A nanobody against a clostridial CRISPR-associated protein

Our target was a CRISPR-associated protein from Clostridia, or possibly one domain of it: MRQAFLLFSHQLTKSQQDELENKFKVDKIIYLPSDLQSIWSNVPPELPSIKDYLEEIFCWLKEHSKPNDIVLVQGEFGAVFLTANFCIKEGLVPIYSTTRRDVAETILDDETIQTKRNFIHVRFREFEKWD

We started from this nanobody, numbered sequentially along its chain: QVQLQESGGGLVQAGGSLRLSCAVSGIIFSILLLYWYRQAPGKQRELVAIIFVSGRTLYADSAKGRFTISRDNTKNTVYLQMDNLKPEDTAVYYCNAADIDDQYWGQGTQVTVSS

Modelled complex:
């Protein structure tokens, strides 16, 4: 039985769920409890160090995970880096969503151009160690 | 409509104490991640303290040992006890609350520490 823990600020799409189940052989998908989700989603940009801020998330992962479990790590860049390193040290498999940027331009009534940027999920990719 | 209302600011001499309060309404208080921030004139806003849902606390270096954040879930209020105040602590202090989806800010309360 393989679990996937979601450190993620969105609901999974159907295609993302299918990818976890079929390609990563995940049997159980686990969202963060609401208090931990709030911690993950609200990393203060003013903090010079976030290890203590994230402490409860790391403790929770240690208590509920097993070796080879998947952790989807998507969010604030510093938190992602720190958490991916934590996962690797704990024998967990950190992954992230890759996206393709899709740009659309709309010409408004006053002839100005509005640009929209959409990010479309392509695949989950494992975080890699340099060595 | 979520409202955060700070109180307890004012003028105090260096070495003195103040207790700030932030009353929260319009949302379930017990699930909130709660913060105190401050902003001095001409400076960027800085974090002062955090209190987690669990009751764990985290302080900026400038606040450690002098300031204490606490929460009272029965009164829907978060506090900042500020002791041994210094002129450098002069700022507008803001209450901030976060849940999964949103952050909410108070209007701020002025703290002025005279030498």
């Amino acid at each position: 039985m393989r679990q996937a823990f979601l450190l993620f600020s969105h609901q999974l799409t159907k295609s993302q769920q299918d990818e976890l189940e079929n390609k990563f052989k995940v049997d159980k998908i686990i969202y963060l409890p609401s208090d931990l989700q709030s911690i993950w989603s609200n990393v203060p940009p003013e903090l010079p160090s976030i290890k203590d801020y994230l402490e409860e998330i790391f403790c929770w992962l240690k208590e509920h995970s097993k070796p080879n479990d998947i952790v989807l790590v998507q969010g604030e860049f510093g938190a992602v880096f720190l958490t991916a390193n934590f996962c690797i040290k704990e024998g967990l498999v950190p992954i992230y969503s890759t996206t393709r940027r899709d740009v659309a331009e709309t010409i408004l009534d006053d002839e100005t151009i509005q640009t929209k940027r959409n990010f479309i999920h392509v695949r989950f990719r494992e975080f890699e160690k340099w060595d | 409509q979520v409202q955060l209302q700070e109180s307890g600011g004012g003028l105090v001499q260096a070495g003195g104490s103040l207790r700030l309060s932030c009353a929260v309404s319009g949302i379930i208080f017990s699930i909130l991640l709660l913060y105190w921030y401050r902003q001095a004139p001409g400076k960027q806003r800085e974090l002062v303290a955090i209190i987690f849902v669990s009751g764990r606390t985290l302080y900026a270096d400038s606040a450690k040992g002098r300031f204490t954040i606490s929460r009272d879930n029965t009164k829907n209020t978060v506090y900042l006890q500020m002791d041994n105040l210094k002129p450098e602590d002069t700022a507008v202090y803001y209450c901030n609350a976060a849940d999964i989806d949103d952050q909410y800010w108070g209007q701020g309360t002025q703290v002025t520490v005279s030498s």

The site spanned two helical stretches of the target, S34 to S41 and D52 to E56, and nearby loop residues including N42. It offered hydrophobic surface at I39 and Y53, with acidic and polar groups around them. Every structure and binding effect here was predicted by computer, and none should be taken as an experimental finding.

Round 1. We began with L58F, in the binder's CDR2, where leucine rested against target D52 and Y53. The variant was predicted to lose a great deal of affinity. No reliable pose emerged, so I can only suggest that the rigid ring was too bulky there. The starting design remained the current lead.

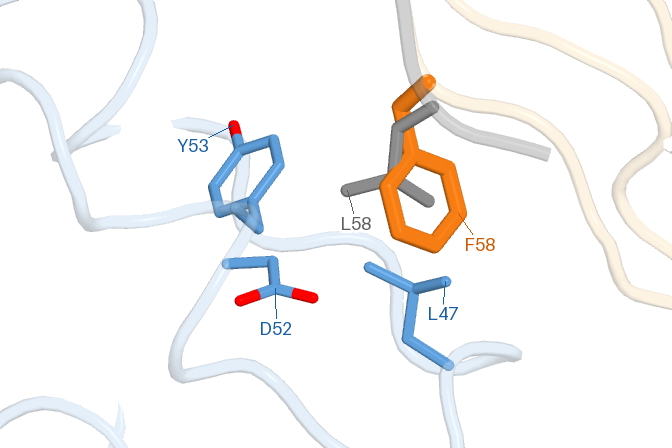
L58F beside target L47, D52 and Y53, with the old side chain gray, the new one orange and target residues blue. Each close-up shows one of several predicted models, with close polar atoms joined by dashes; only those that persist from model to model count as bonds in the text.

Round 2. Next came R56K + I100L. The arginine bonded to the backbone of target D52 and Y53 and paired with E56, while the isoleucine, in CDR3, lay against S34 and Q37, its backbone bonded to S38. The predicted verdict was an improvement, and this became the current lead. Lysine kept the D52 bond and moved the salt bridge to target E55. Leucine added a backbone bond to target N42, which binder D99 gave up, and binder D101 reached target S41. CDR3 may have settled in better, but neither mutation was tested alone.

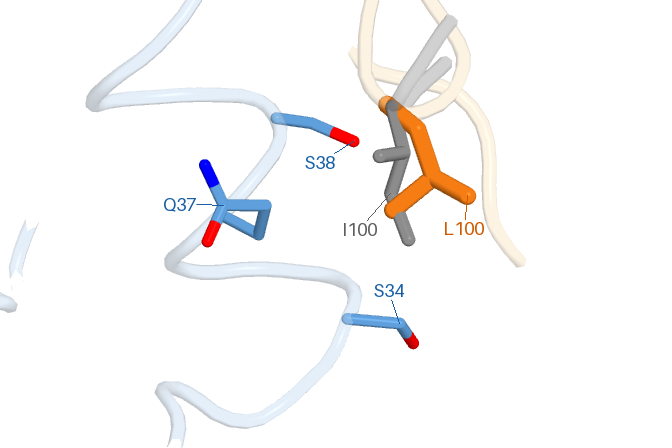
I100L with target S34, Q37 and S38.

Round 3. In F52L + L58I, the phenylalanine had covered target I39 and Y53, and the leucine had touched D52 and Y53. With these mutations, recognition was expected to deteriorate. Binder L52 kept the same partners, but I58 lost target D52, and hydrogen bonds from binder Y35 and L100 disappeared. A smaller side chain and a differently branched one probably fitted this surface less snugly.

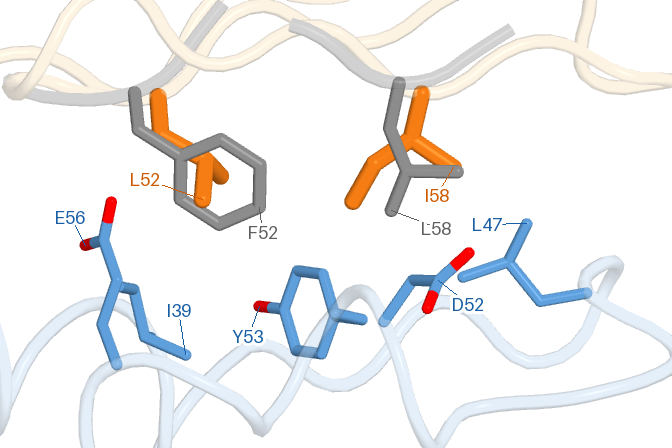
F52L + L58I among target I39, L47, D52, Y53 and E56.

Round 4. F52I + K56Y replaced that same ring over target I39 and Y53, along with the lysine paired with E55. This variant lost heavily in predicted affinity. It had no trustworthy pose to inspect, though giving up both aromatic packing and a positive charge beside acidic residues could plausibly account for that.

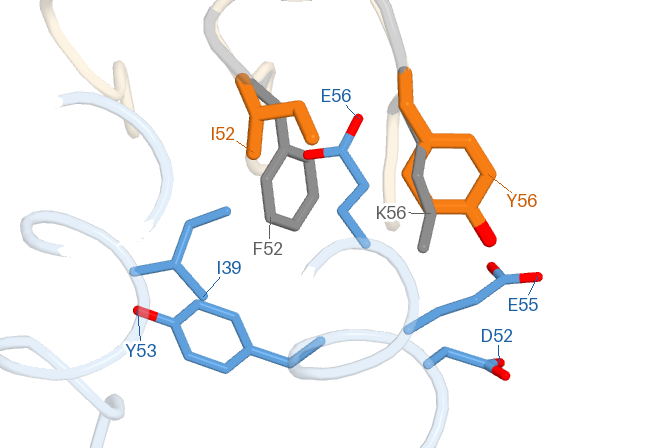
K56Y + F52I laid onto the earlier design's pose, with target I39, D52, Y53, E55 and E56.

Round 5. F52L + S54H + K56H changed those two positions and also the serine that hydrogen-bonded to target E56. In summary, the prediction was a major setback. Again the binder could not be placed with confidence. Histidine is shorter than lysine and mostly uncharged, so it may have been a poor partner for target E55, but the blame cannot be divided among the mutations.

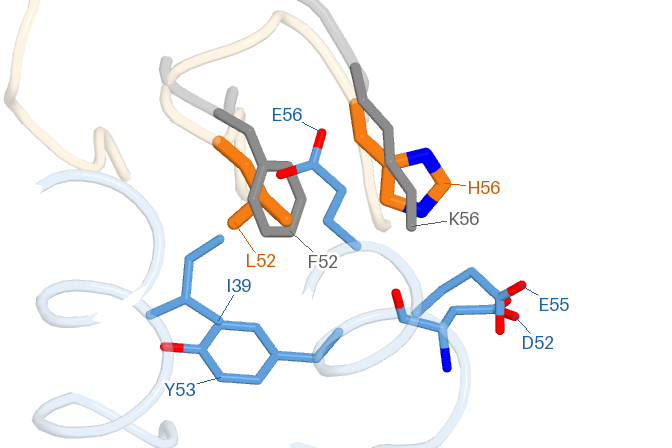
F52L and K56H near target I39, D52, Y53, E55 and E56.

Round 6. We then come to S54K + A98S + Q103H. The serine bonded to target E56, the alanine sat against N42, and the glutamine bonded to N42. Recognition was predicted to deteriorate sharply. Binder H103 retained the bond, but K54 only grazed target D35 and E56, and S98 hardly reached N42. Binder Y35 and L100 lost hydrogen bonds too. Notice that lysine found no salt bridge: nearby acids apparently were not enough without suitable geometry.

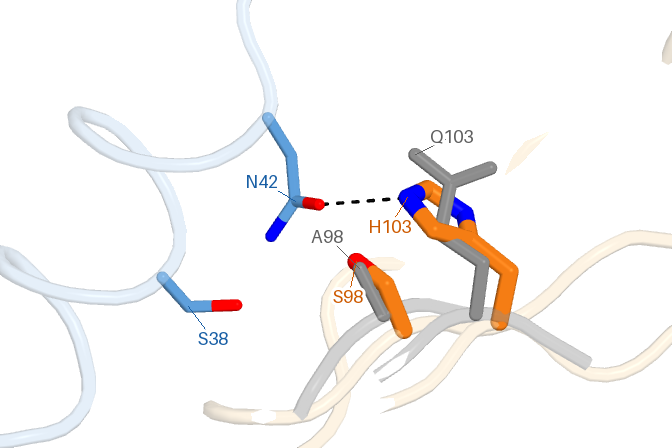
Q103H and A98S with target S38 and N42.

Round 7. D99K changed a CDR3 aspartate that merely brushed target S38. The variant gained predicted affinity and became the current lead. Lysine made just as little contact, so the contacts don't explain the gain. One possibility is that removing a negative charge suited this acidic site.

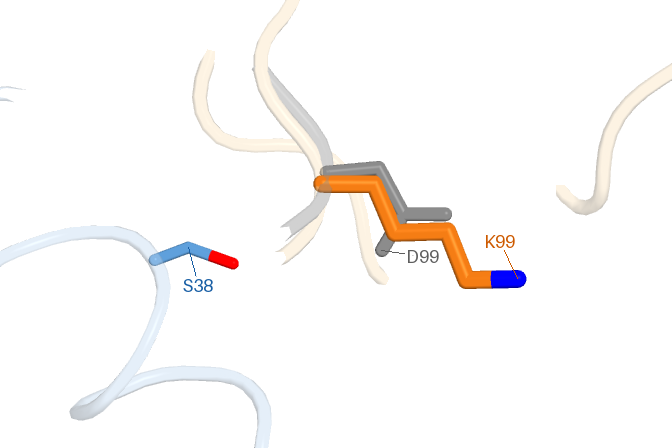
D99K beside target S38.

Round 8. L100K altered the leucine that lay against target S34 and Q37 and bonded through its backbone to S38 and N42. The computed result was a neutral change, and the lead kept its leucine. Lysine preserved all those contacts, while binder D101 gained a bond to target S9. Its long hydrocarbon stem could presumably do the leucine's job.

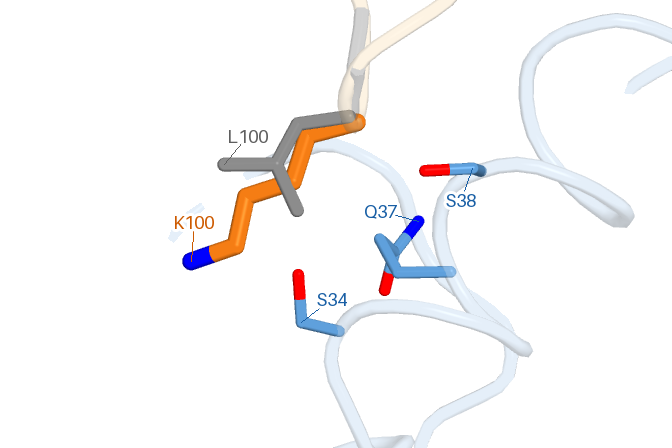
L100K with target S34, Q37 and S38.

Round 9. In V53T + K99M + L100E, the valine had touched target D35, the lysine had skimmed S38, and the leucine had rested on S34 and Q37. Together, the mutations were expected to weaken recognition. Yet T53 added a hydrogen bond to target D35 and E100 added one to S34, while M99 stayed peripheral. Perhaps losing a positive charge and adding a negative one near an acidic surface outweighed the new bonds.

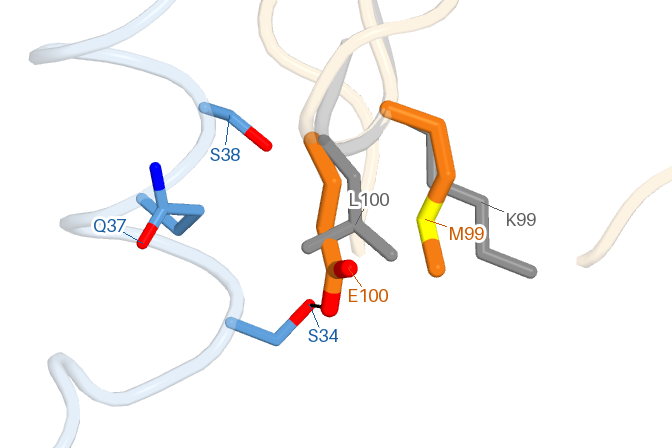
L100E and K99M near target S34, Q37 and S38.

Round 10. K56R + L100K changed the lysine that engaged target D52 and E55 and the leucine against S34 and Q37. The variant roughly kept its predicted affinity and was not carried forward. Arginine paired with target E55 and E56, and K100 behaved as before. Since L100K alone had been neutral, either basic residue seemed to serve at binder position 56.

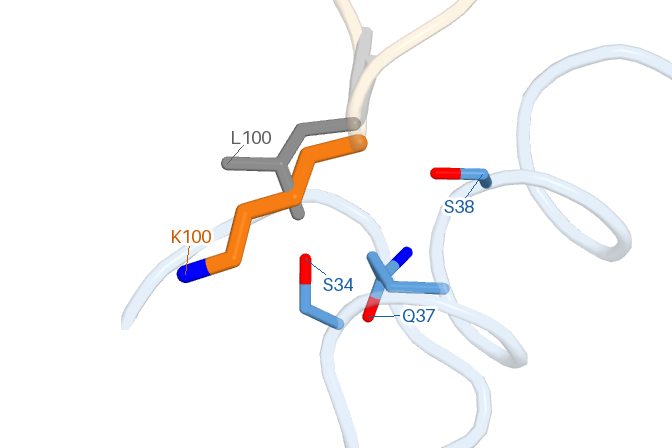
L100K against target S34, Q37 and S38.

Round 11. D101N replaced the aspartate that hydrogen-bonded to target S41. The prediction amounted to a neutral change, so the lead stood. Asparagine kept that bond and added one to the backbone of target S9, as its amide can donate as well as accept. At this exposed-looking edge of the site, the new bond may simply have replaced one to water.

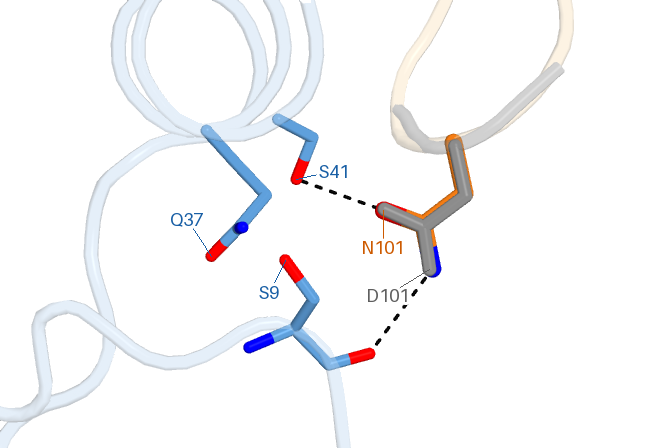
D101N with target S9, Q37 and S41.

Round 12. L33H took us to CDR1, where leucine packed against target S38 and I39. With histidine there, recognition was predicted to fall steeply. The ring kept those neighbours and bonded to the backbone of target D35, but binder Y35 lost its bond to N42, and L100 lost contact with S34. A rigid, polar ring beside target I39 probably disturbed the surrounding fit.

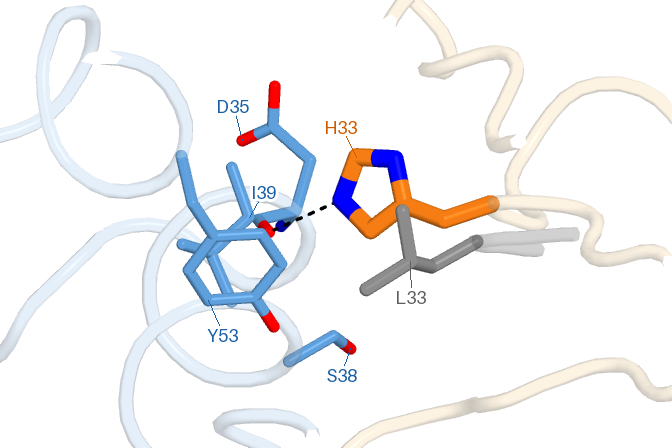
L33H among target D35, S38, I39 and Y53.

Round 13. K99Y + L100K + D101N changed consecutive CDR3 residues, which respectively brushed target S38, lay against S34 and Q37, and bonded to S41. This variant was predicted to gain affinity, and it became the current lead. Y99 now packed on target S34, K100 preserved the leucine's contacts, and N101 bonded to S9 and S41. The latter two mutations had each been neutral alone, which points toward tyrosine, though the combination may have mattered.

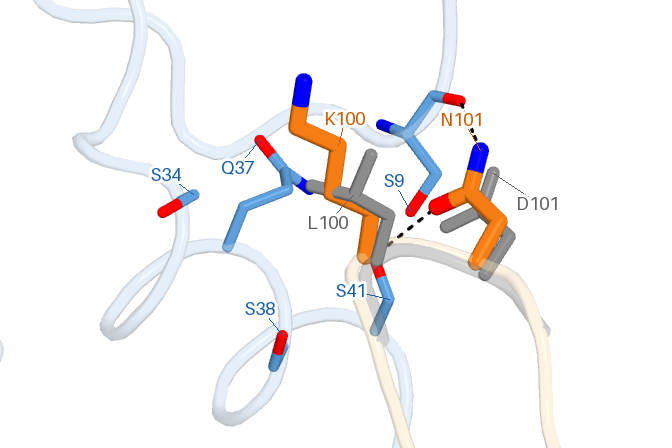
L100K and D101N with target S9, S34, Q37, S38 and S41.

Round 14. Y99T exchanged the tyrosine resting on target S34. The predicted outcome was a setback. Threonine made a backbone bond to target N42 but left S34, while binder K100 lost its hold on S34 and N42, and N101 lost its bond to S9. I would infer that the large ring helped position the whole loop.

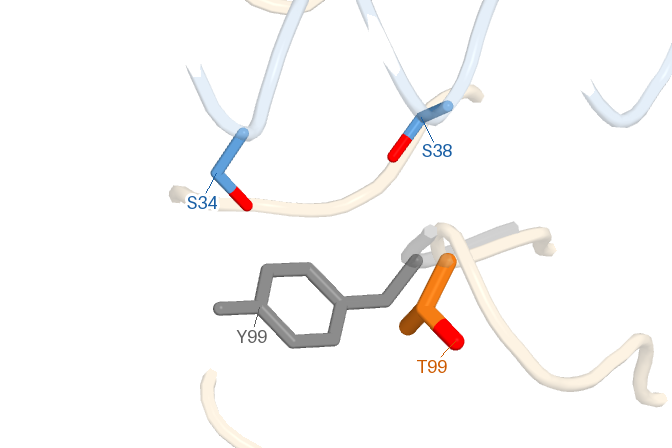
Y99T beside target S34 and S38.

Round 15. In K56R + K100P + N101D, K56 had engaged target D52 and E55, K100 had made backbone bonds to S38 and N42, and N101 had bonded to S9 and S41. Recognition was expected to deteriorate greatly. Arginine paired with target E56, but P100 lost the backbone bonds and D101 scarcely reached S9. Proline, which has no backbone NH and restricts loop shape, was the likeliest cause, since arginine and aspartate had been tolerated earlier.

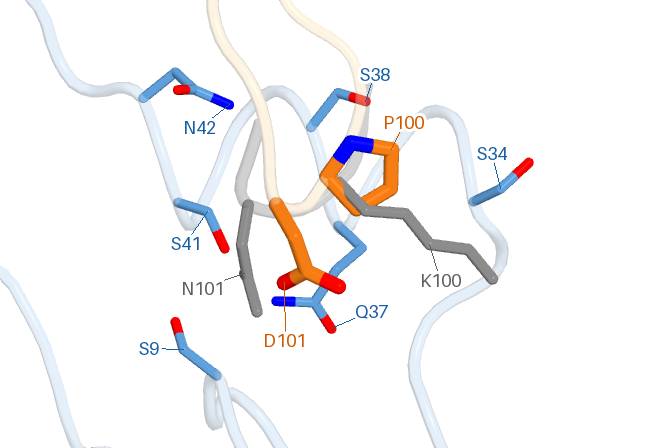
K100P and N101D among target S9, S34, Q37, S38, S41 and N42.

Round 16. L33H was tried on the newer lead, whose leucine still touched target S38 and I39. The variant lost predicted affinity, though less severely than before. Histidine again bonded to the backbone of target D35, and binder Y35 again lost its bond to N42, this time along with its packing on P44. The repetition suggested that histidine disrupted this neighbour.

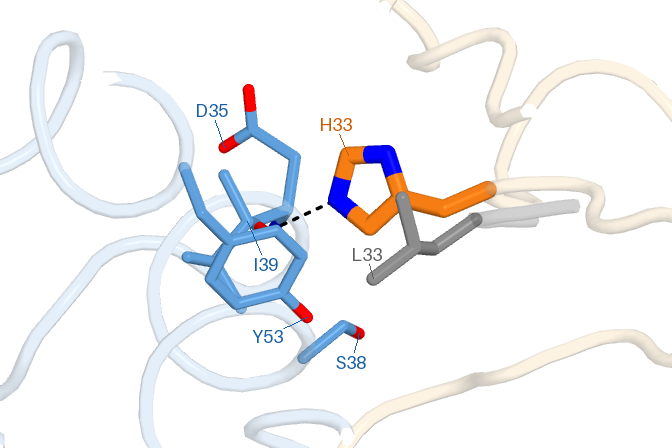
L33H with target D35, S38, I39 and Y53.

Round 17. Y35R + F52W + K56Y changed the tyrosine that bonded to target N42 and Y53 and packed on P44, the phenylalanine over I39 and Y53, and the lysine paired with E55. The prediction was a large setback. R35 kept only the N42 bond, W52 retained its partners, and Y56 made no salt bridge. Binder Y37 and L58 also lost packing. The lost charge pair and looser fit around target Y53 may both have contributed.

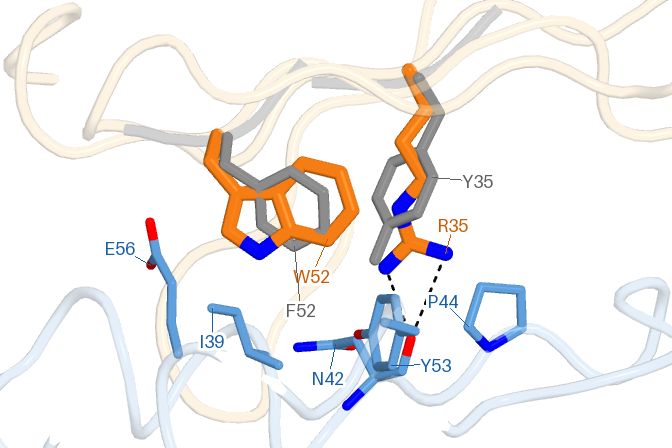
F52W and Y35R near target I39, N42, P44, Y53 and E56.

The best design overall came from round 13. It carried R56K + D99Y + I100K + D101N relative to the start, had a confidently modelled interface, and was predicted to bind far better.

Here is its sequence: QVQLQESGGGLVQAGGSLRLSCAVSGIIFSILLLYWYRQAPGKQRELVAIIFVSGKTLYADSAKGRFTISRDNTKNTVYLQMDNLKPEDTAVYYCNAAYKNDQYWGQGTQVTVSS

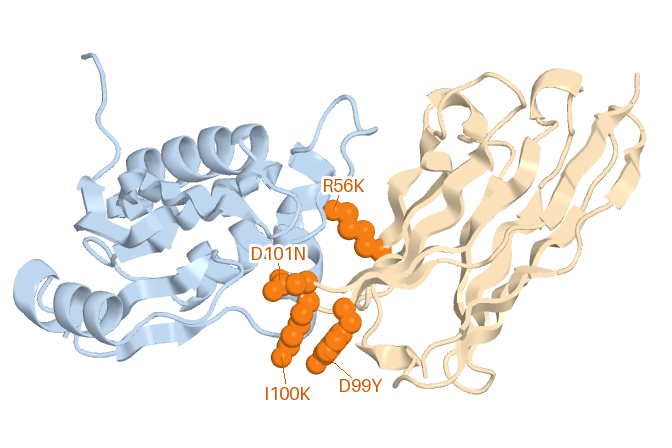
The whole final complex, with the target pale blue, the binder pale orange and side chains that differ from the start as orange spheres.

So what does this target want? The predictions favored a close hydrophobic fit around target I39 and Y53, supplied by binder L33, I50, F52 and L58, with Y35 bridging to target N42 and P44. Against the target's acidic helix, they favored lysine or arginine at binder position 56 and retaining S54, although those positions were only changed in combinations.

In CDR3, they favored tyrosine at 99 against target S34, leucine or lysine at 100 with its backbone free to bond to S38 and N42, and asparagine or aspartate at 101 facing S41. Binder A98 and Q103 completed the contact with target N42.

The predictions argued against histidine at binder position 33, phenylalanine at 58 and threonine at 99. On the weaker evidence of combined mutations, they also discouraged replacing F52, removing the charge at 56, or placing proline or glutamate at 100. Above all, they favored preserving the existing fit, because an added hydrogen bond alone was no promise of better predicted binding.